Client: The target is a protein containing tetratricopeptide repeats, from Hahella: MNKRVTLKSVGALRRLRGIAALCALLWAAATFGVEKDVDQQKVLAYVEKLSEIKSPQQALDYWRSLEPELGGTDGRYEYWLGKIYQDLQQNEAALQAFNQSVKLDPGNRWPYLKIAELGIQQGAYEAVESLMNKLINAYPDWYLAPLTLAQSYYASGRYDDAVKAVTTSLKIELTLEGYVLLSKAALETKDYLTVVQAGVTAQESDPQLQQDPELSERIVQALIGMERRDKAAVYLDGQKSALPAETIRALQEKYGLK

The starting nanobody, numbered sequentially, is: EVQLVESGGGLVQPGGSLRLSCAASGRTSSINAMAWYRQAPGKGRELVAGIRFSGRTKYADSVKGRFTISRDNAKNTLYLQMNSLRPEDTAVYYCVAASSSGSFDIEELGYADVYWGQGTLVTVSS

Modelled complex:
Amino acid sequence: MNKRVTLKSVGALRRLRGIAALCALLWAAATFGVEKDVDQQKVLAYVEKLSEIKSPQQALDYWRSLEPELGGTDGRYEYWLGKIYQDLQQNEAALQAFNQSVKLDPGNRWPYLKIAELGIQQGAYEAVESLMNKLINAYPDWYLAPLTLAQSYYASGRYDDAVKAVTTSLKIELTLEGYVLLSKAALETKDYLTVVQAGVTAQESDPQLQQDPELSERIVQALIGMERRDKAAVYLDGQKSALPAETIRALQEKYGLK
Amino acid sequence: EVQLVESGGGLVQPGGSLRLSCAASGRTSSINAMAWYRQAPGKGRELVAGIRFSGRTKYADSVKGRFTISRDNAKNTLYLQMNSLRPEDTAVYYCVAASSSGSFDIEELGYADVYWGQGTLVTVSS
């Protein structure tokens, strides 16, 4: 789509470009260490209490009660404030808090990852790509940067790039999330063998993924794509121990198996 | 949301053994790391042992060679086999699970979505 700036689109572009510009500026500032001014054990105790609170609104109330002590001065406080706003689906407030966290603690890689997650939700895929590549270069042993990049590529329909990025992530650290994303992206590139291998690996590692009908369907789709309807039928029959009988029958009927 | 329930704590003599269990339920497919932490009276929580989805483990120096962490993926259950127990091992032991974490350090673990169990008391009498 040829995108020319218009009055209405300027506002949208400012929000999207704001993430990209802010990420670049904050990454440049990350070479300055900011000495923490609050006892690390004390803040970790606050985070521990926060983790016990299930309601995002109650979490916000608790966390903001600490604002006189920590607000505007502690990067960890601002990071968690951002996470709470994210759980409340208040993305602009979340982004502002994560940006403040980066300003206060530029050496902390976690706020950059959260900024990227918000960028994916807003369709700012080029900004996410730029930021994640910088994180990958700075932290080559951190699997979350290439995983987040892969999620961005997948969300934008760049499925070949998603396969490459999630494969990089899995070479650093084997994760269920990585295998699931690989199975999704590989299906879109018609790499059916990869779909089966990644999907089955995930199911063998977690009973809840054995109970996931979408993952099972993805494996069936891949086996059919390999012209192995015989194996798709056998696979689905084997899933009767983990999936409801009506789900098995619905998939059998949908794909003409049995 | 993940729920964690610990069991297996109790009173044991020095040199004895205990096996702690932590049953995970809820959205367990998002868990990439699980760990045991402990809190002795008057102290902060400290890492005892951690395990990643890949099977990679980490142990505190004070428990290496005596404690073994393991995970039964089929049961979504974390274990801690504690051998050659000492009085200084007396603490409340907490199961923790984290999504999207590549670290067992409590500060790093705390940046991810983290779930704590209620704890199980281990007393090693001298």

Consultant: Every structure and outcome here is computed rather than measured, with each effect judged by comparing predicted interfaces.

Client: The first round makes the binder edits R27->S, S29->R and S54->V. What happens?

Consultant: Predicted affinity falls sharply, so the parent sequence stays. Beforehand, CDR1's R27 grazes target Q208, while S29 touches target L209 and hydrogen-bonds through backbone to D206. In CDR2, S54 rests on target L174. The variant cannot be placed reliably, so its contacts offer no explanation.

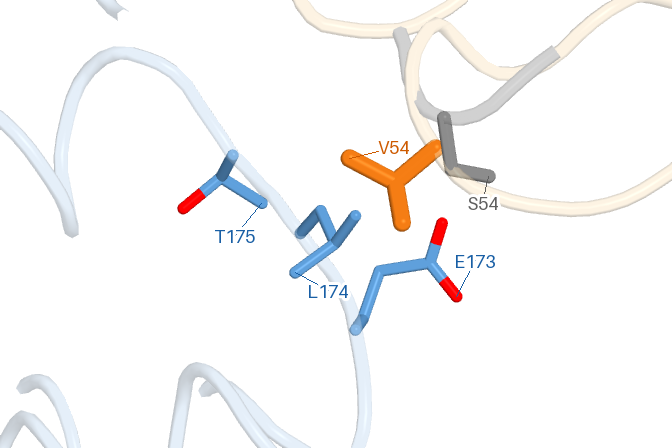
S54->V overlaid on the parent pose near target E173, L174 and T175, with the old side chain gray, the new one orange and target residues blue. Only one of the repeated predictions is pictured each time, with dashes for its possible hydrogen bonds; the text goes by what most predictions agree on, which may be fewer bonds.

Client: What about F53->P with Y111->H?

Consultant: This is a far poorer predicted binder, and is dropped. CDR2's F53 lies against target L174, T175, L176, Y179 and S205, and CDR3's Y111 against target R76, Y79, N108 and W110. No dependable pose emerges afterward. Proline may cover that first patch badly, but neither edit is isolated.

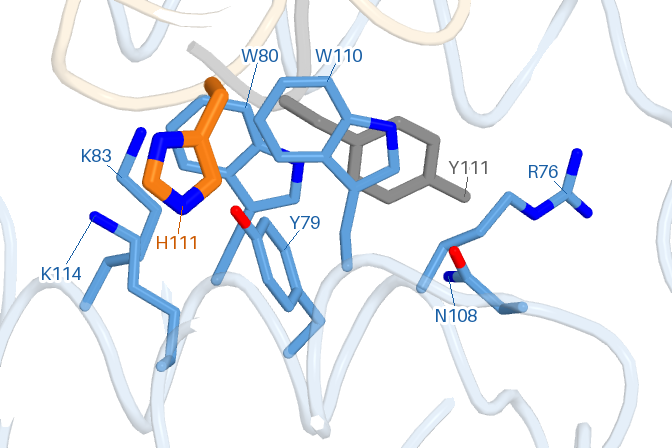
Y111->H overlaid on the parent pose near target R76, Y79, N108 and W110.

Client: And F53->N, S101->Y and E108->A?

Consultant: Predicted binding is greatly reduced, and nothing is kept. The binder gives up the F53 ring and CDR3's E108, which forms a salt bridge with target R109 and a hydrogen bond to W110. Its S101 only brushes target Y143. Losing either the ring or the charge could matter, but the new pose is too uncertain to tell.

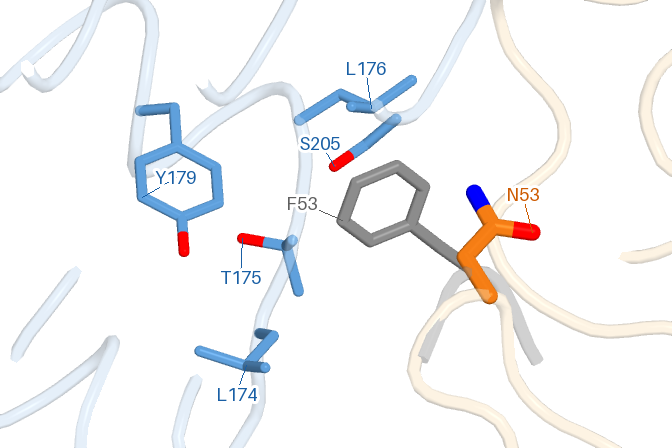
F53->N beside target L174, T175, L176, Y179 and S205.

Client: How do F53->W, S100->G and S101->I fare?

Consultant: Predicted affinity rises, and this becomes the parent sequence. Binder W53 covers the same largely nonpolar patch with a broader ring. In CDR3, G100 replaces serine's glancing contacts with backbone hydrogen bonds to target W142 and Y143, perhaps because glycine lets the loop approach closely, while I101 stays peripheral. Binder N32 also gains a hydrogen bond to target E173. The edits share the credit.

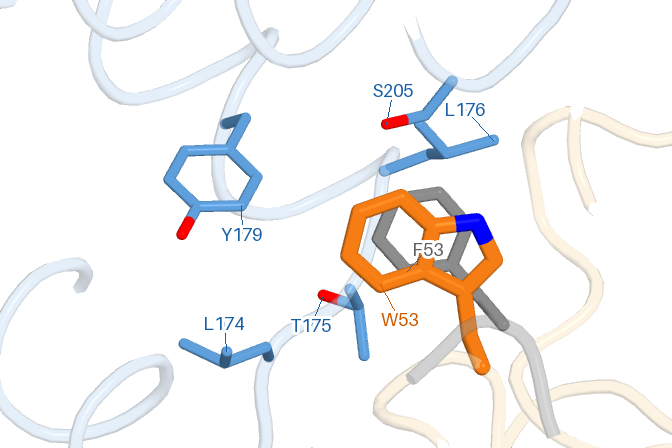
F53->W beside target L174, T175, L176, Y179 and S205.

Client: What comes of S99->W and G100->Y in CDR3?

Consultant: Predicted affinity falls steeply, so both are discarded. Binder Y100 leans on target W110, Y143 and L144, but the backbone bonds to W142 and Y143 disappear. Binder W99, like the serine before it, makes little contact. Added bulk seems a poor trade for those bonds.

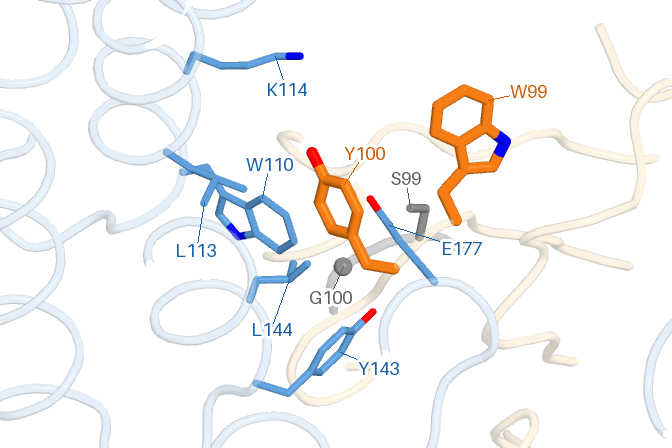
G100->Y and S99->W near target W110, Y143 and L144.

Client: Suppose the edits are R52->T, W53->F and G100->E?

Consultant: That gives a poorer predicted binder, and the parent sequence stands. In CDR2, T52 hydrogen-bonds to target E173 where arginine makes a salt bridge, and F53 lacks tryptophan's contacts with target L174 and Y179. Binder E100 loses glycine's backbone bonds and brings its negative charge near target E117. Any of these could contribute.

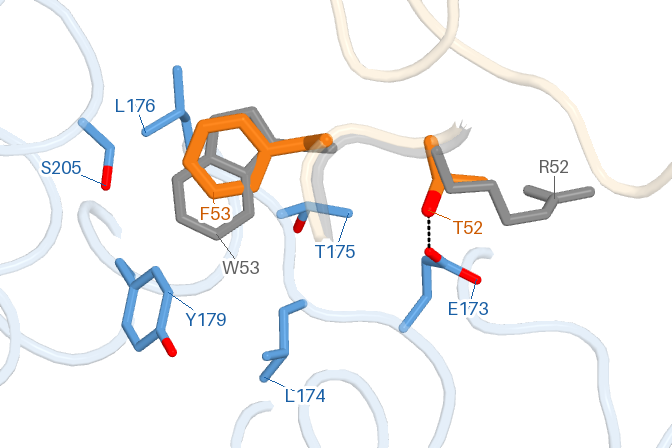
W53->F and R52->T near target E173, L174, L176 and Y179.

Client: What do S29->F, I31->T and I101->S do?

Consultant: Predicted binding is reduced, so none carries forward. Binder F29 settles against target L176 and E177, which serine only skims. CDR1's position 31 has no lasting contact either way, and binder position 101 remains marginal. Binder N32 shifts its hydrogen bond from target E173 to Y143, but the contacts do not clearly explain the decline.

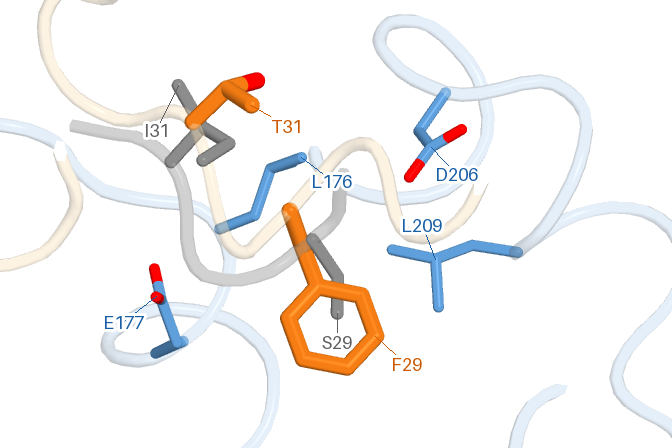
S29->F and I31->T near target L176, E177, D206 and L209.

Client: And a round with W53->Q, I101->V and Y111->S?

Consultant: Predicted affinity falls a long way, leaving the parent sequence in place. Binder Q53 only skirts the patch that tryptophan covers, and V101 makes little contact. Binder S111 keeps the hydrogen bonds to target Y79 and N108 and the contact with W110, but no longer reaches R76. Putting a flexible polar side chain at binder position 53 is a plausible cause.

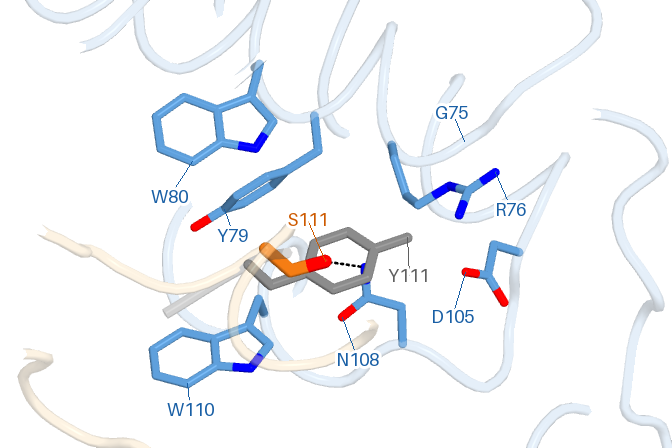
Y111->S near target R76, Y79, N108 and W110.

Client: How about W53->Y with S99->V?

Consultant: It is a poorer predicted binder and is set aside. Binder Y53 makes only faint contact with target E173, L174 and D206, while V99 grazes target W110 and Y143 just as serine does. The loss of tryptophan's packing looks the likelier reason.

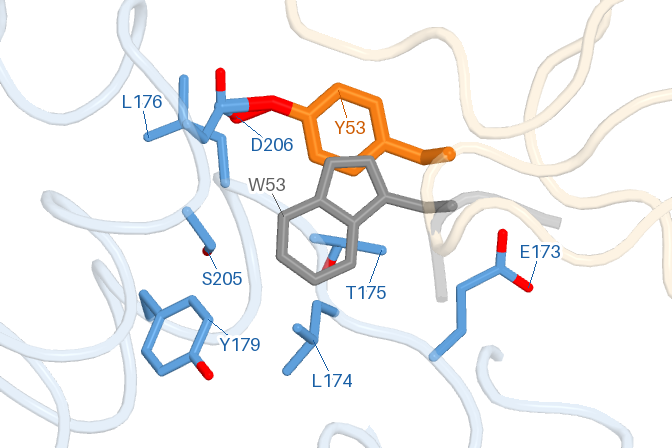
W53->Y near target E173, L174, L176, Y179 and D206.

Client: What follows from S29->T and Y111->N?

Consultant: Predicted binding is improved, and both edits join the parent sequence. Binder T29 now nestles against target L176 and E177, plausibly helped by its extra methyl group. Binder N111 retains the hydrogen bonds to target Y79 and N108 and the contact with W110, while binder D113 gains a salt bridge to target K114. The tyrosine ring thus appears dispensable. However, the earlier S111 variant makes these same CDR3 contacts, so they alone cannot explain the gain.

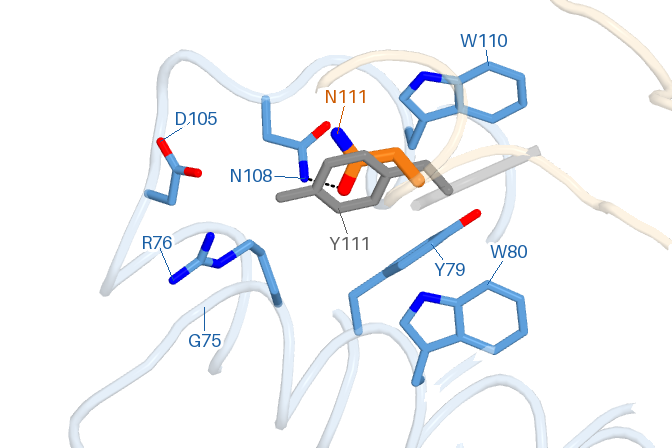
Y111->N near target R76, Y79, N108 and W110.

Client: What if W53->Y comes with V114->I?

Consultant: Predicted affinity falls markedly, and neither is retained. Binder Y53 touches target L176 and hydrogen-bonds to S205, but gives up L174, T175 and Y179. Binder T29 also slips off target L176 and E177. CDR3's position 114 hardly engages before or after, which again suggests tyrosine is a poor substitute for tryptophan.

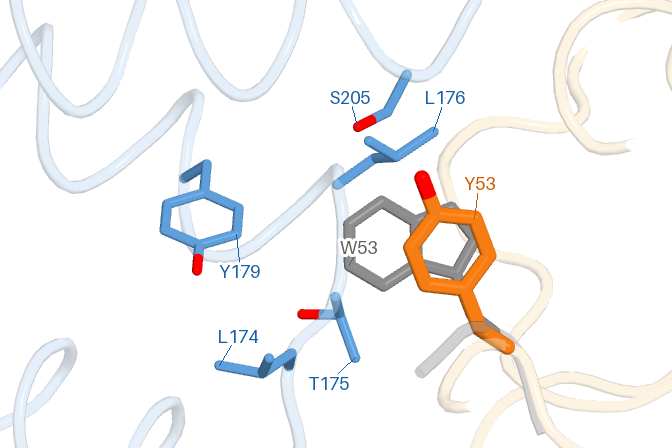
W53->Y beside target L174, T175, L176, Y179 and S205.

Client: What is the result of I106->R, N111->Y and A112->D, all in CDR3?

Consultant: Predicted binding is reduced, so the parent sequence holds. Binder R106 keeps isoleucine's contact with target L44, adding a salt bridge to E48 and a hydrogen bond to Q41. But binder Y111 lacks asparagine's hydrogen bond to target N108, and binder D112 puts a charge where alanine meets target W110. The bond from binder G100 to target W142 also goes. These costs may outweigh the new contacts.

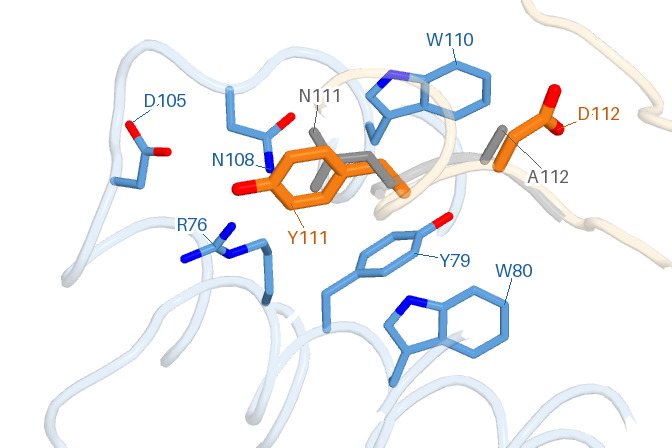
N111->Y and A112->D near target Y79, N108 and W110.

Client: And R52->K with I106->R?

Consultant: This is a better predicted binder, and it becomes the parent sequence. Binder K52 preserves the salt bridge to target E173. Binder R106 lies along target L44 and pairs with E48, which the binder's framework R45 releases. Arginine's long stem and charged tip seem suited to this helix, although its effect is not separated from lysine's.

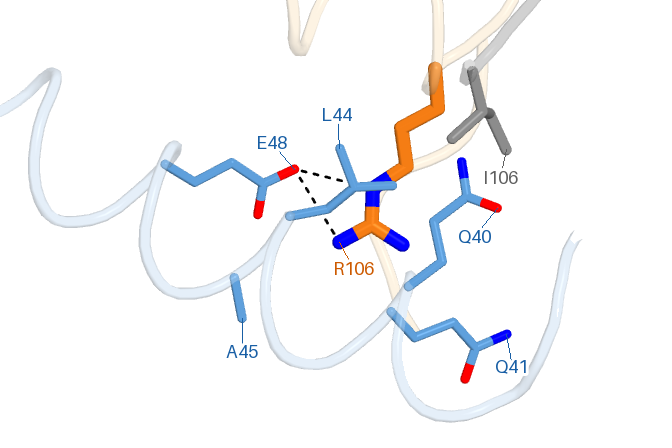
I106->R near target Q41, L44 and E48.

Client: What happens with R56->F and G100->Y?

Consultant: Predicted binding is strongly reduced, and both are dropped. CDR2's position 56 makes no persistent contact with either side chain. Binder Y100 presses against target W110, W142, Y143 and L144, again without glycine's backbone bonds. The pose shifts and binder T29 leaves target L176 and E177, suggesting the ring does not fit the parent arrangement.

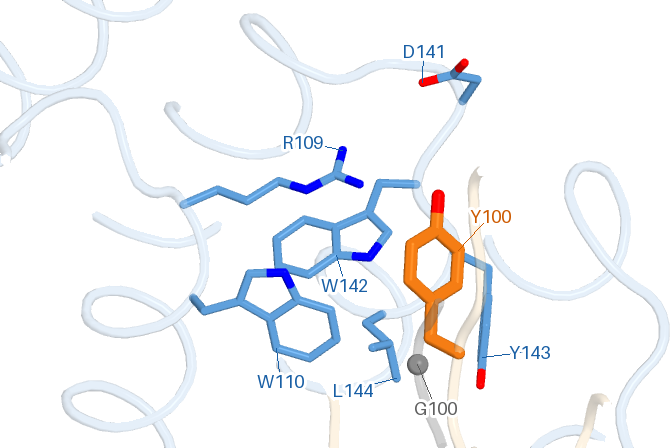
G100->Y near target W110, W142, Y143 and L144.

Client: Which design is best overall?

Consultant: The one carrying S29->T, R52->K, F53->W, S100->G, S101->I, I106->R and Y111->N, a far better predicted binder than the start: EVQLVESGGGLVQPGGSLRLSCAASGRTTSINAMAWYRQAPGKGRELVAGIKWSGRTKYADSVKGRFTISRDNAKNTLYLQMNSLRPEDTAVYYCVAASGIGSFDREELGNADVYWGQGTLVTVSS

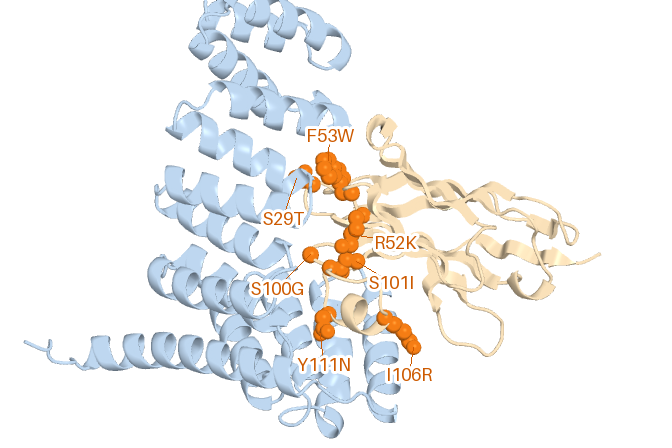
The whole final complex, with the target pale blue, the binder pale orange and side chains that differ from the start as orange spheres.

Client: So what does this target want from a binder?

Consultant: Since the edits come in groups, each preference is an inference. The predictions favor tryptophan at binder position 53, spanning the target patch around L174, L176 and Y179, and glycine at binder position 100, for backbone bonds to target W142 and Y143. They favor positive side chains at binder positions 52 and 106, facing target E173 and E48. Threonine suits binder position 29, against target L176 and E177, and a compact hydrogen-bonding asparagine suits binder position 111, beside target N108. The binder's acidic E108 and D113 complete the charge pairing, with target R109, K83 and K114.

The predictions argue against smaller or more polar replacements for binder W53, bulky or acidic ones for G100 and, more tentatively, removing salt bridges or setting a negative charge where binder A112 meets target W110.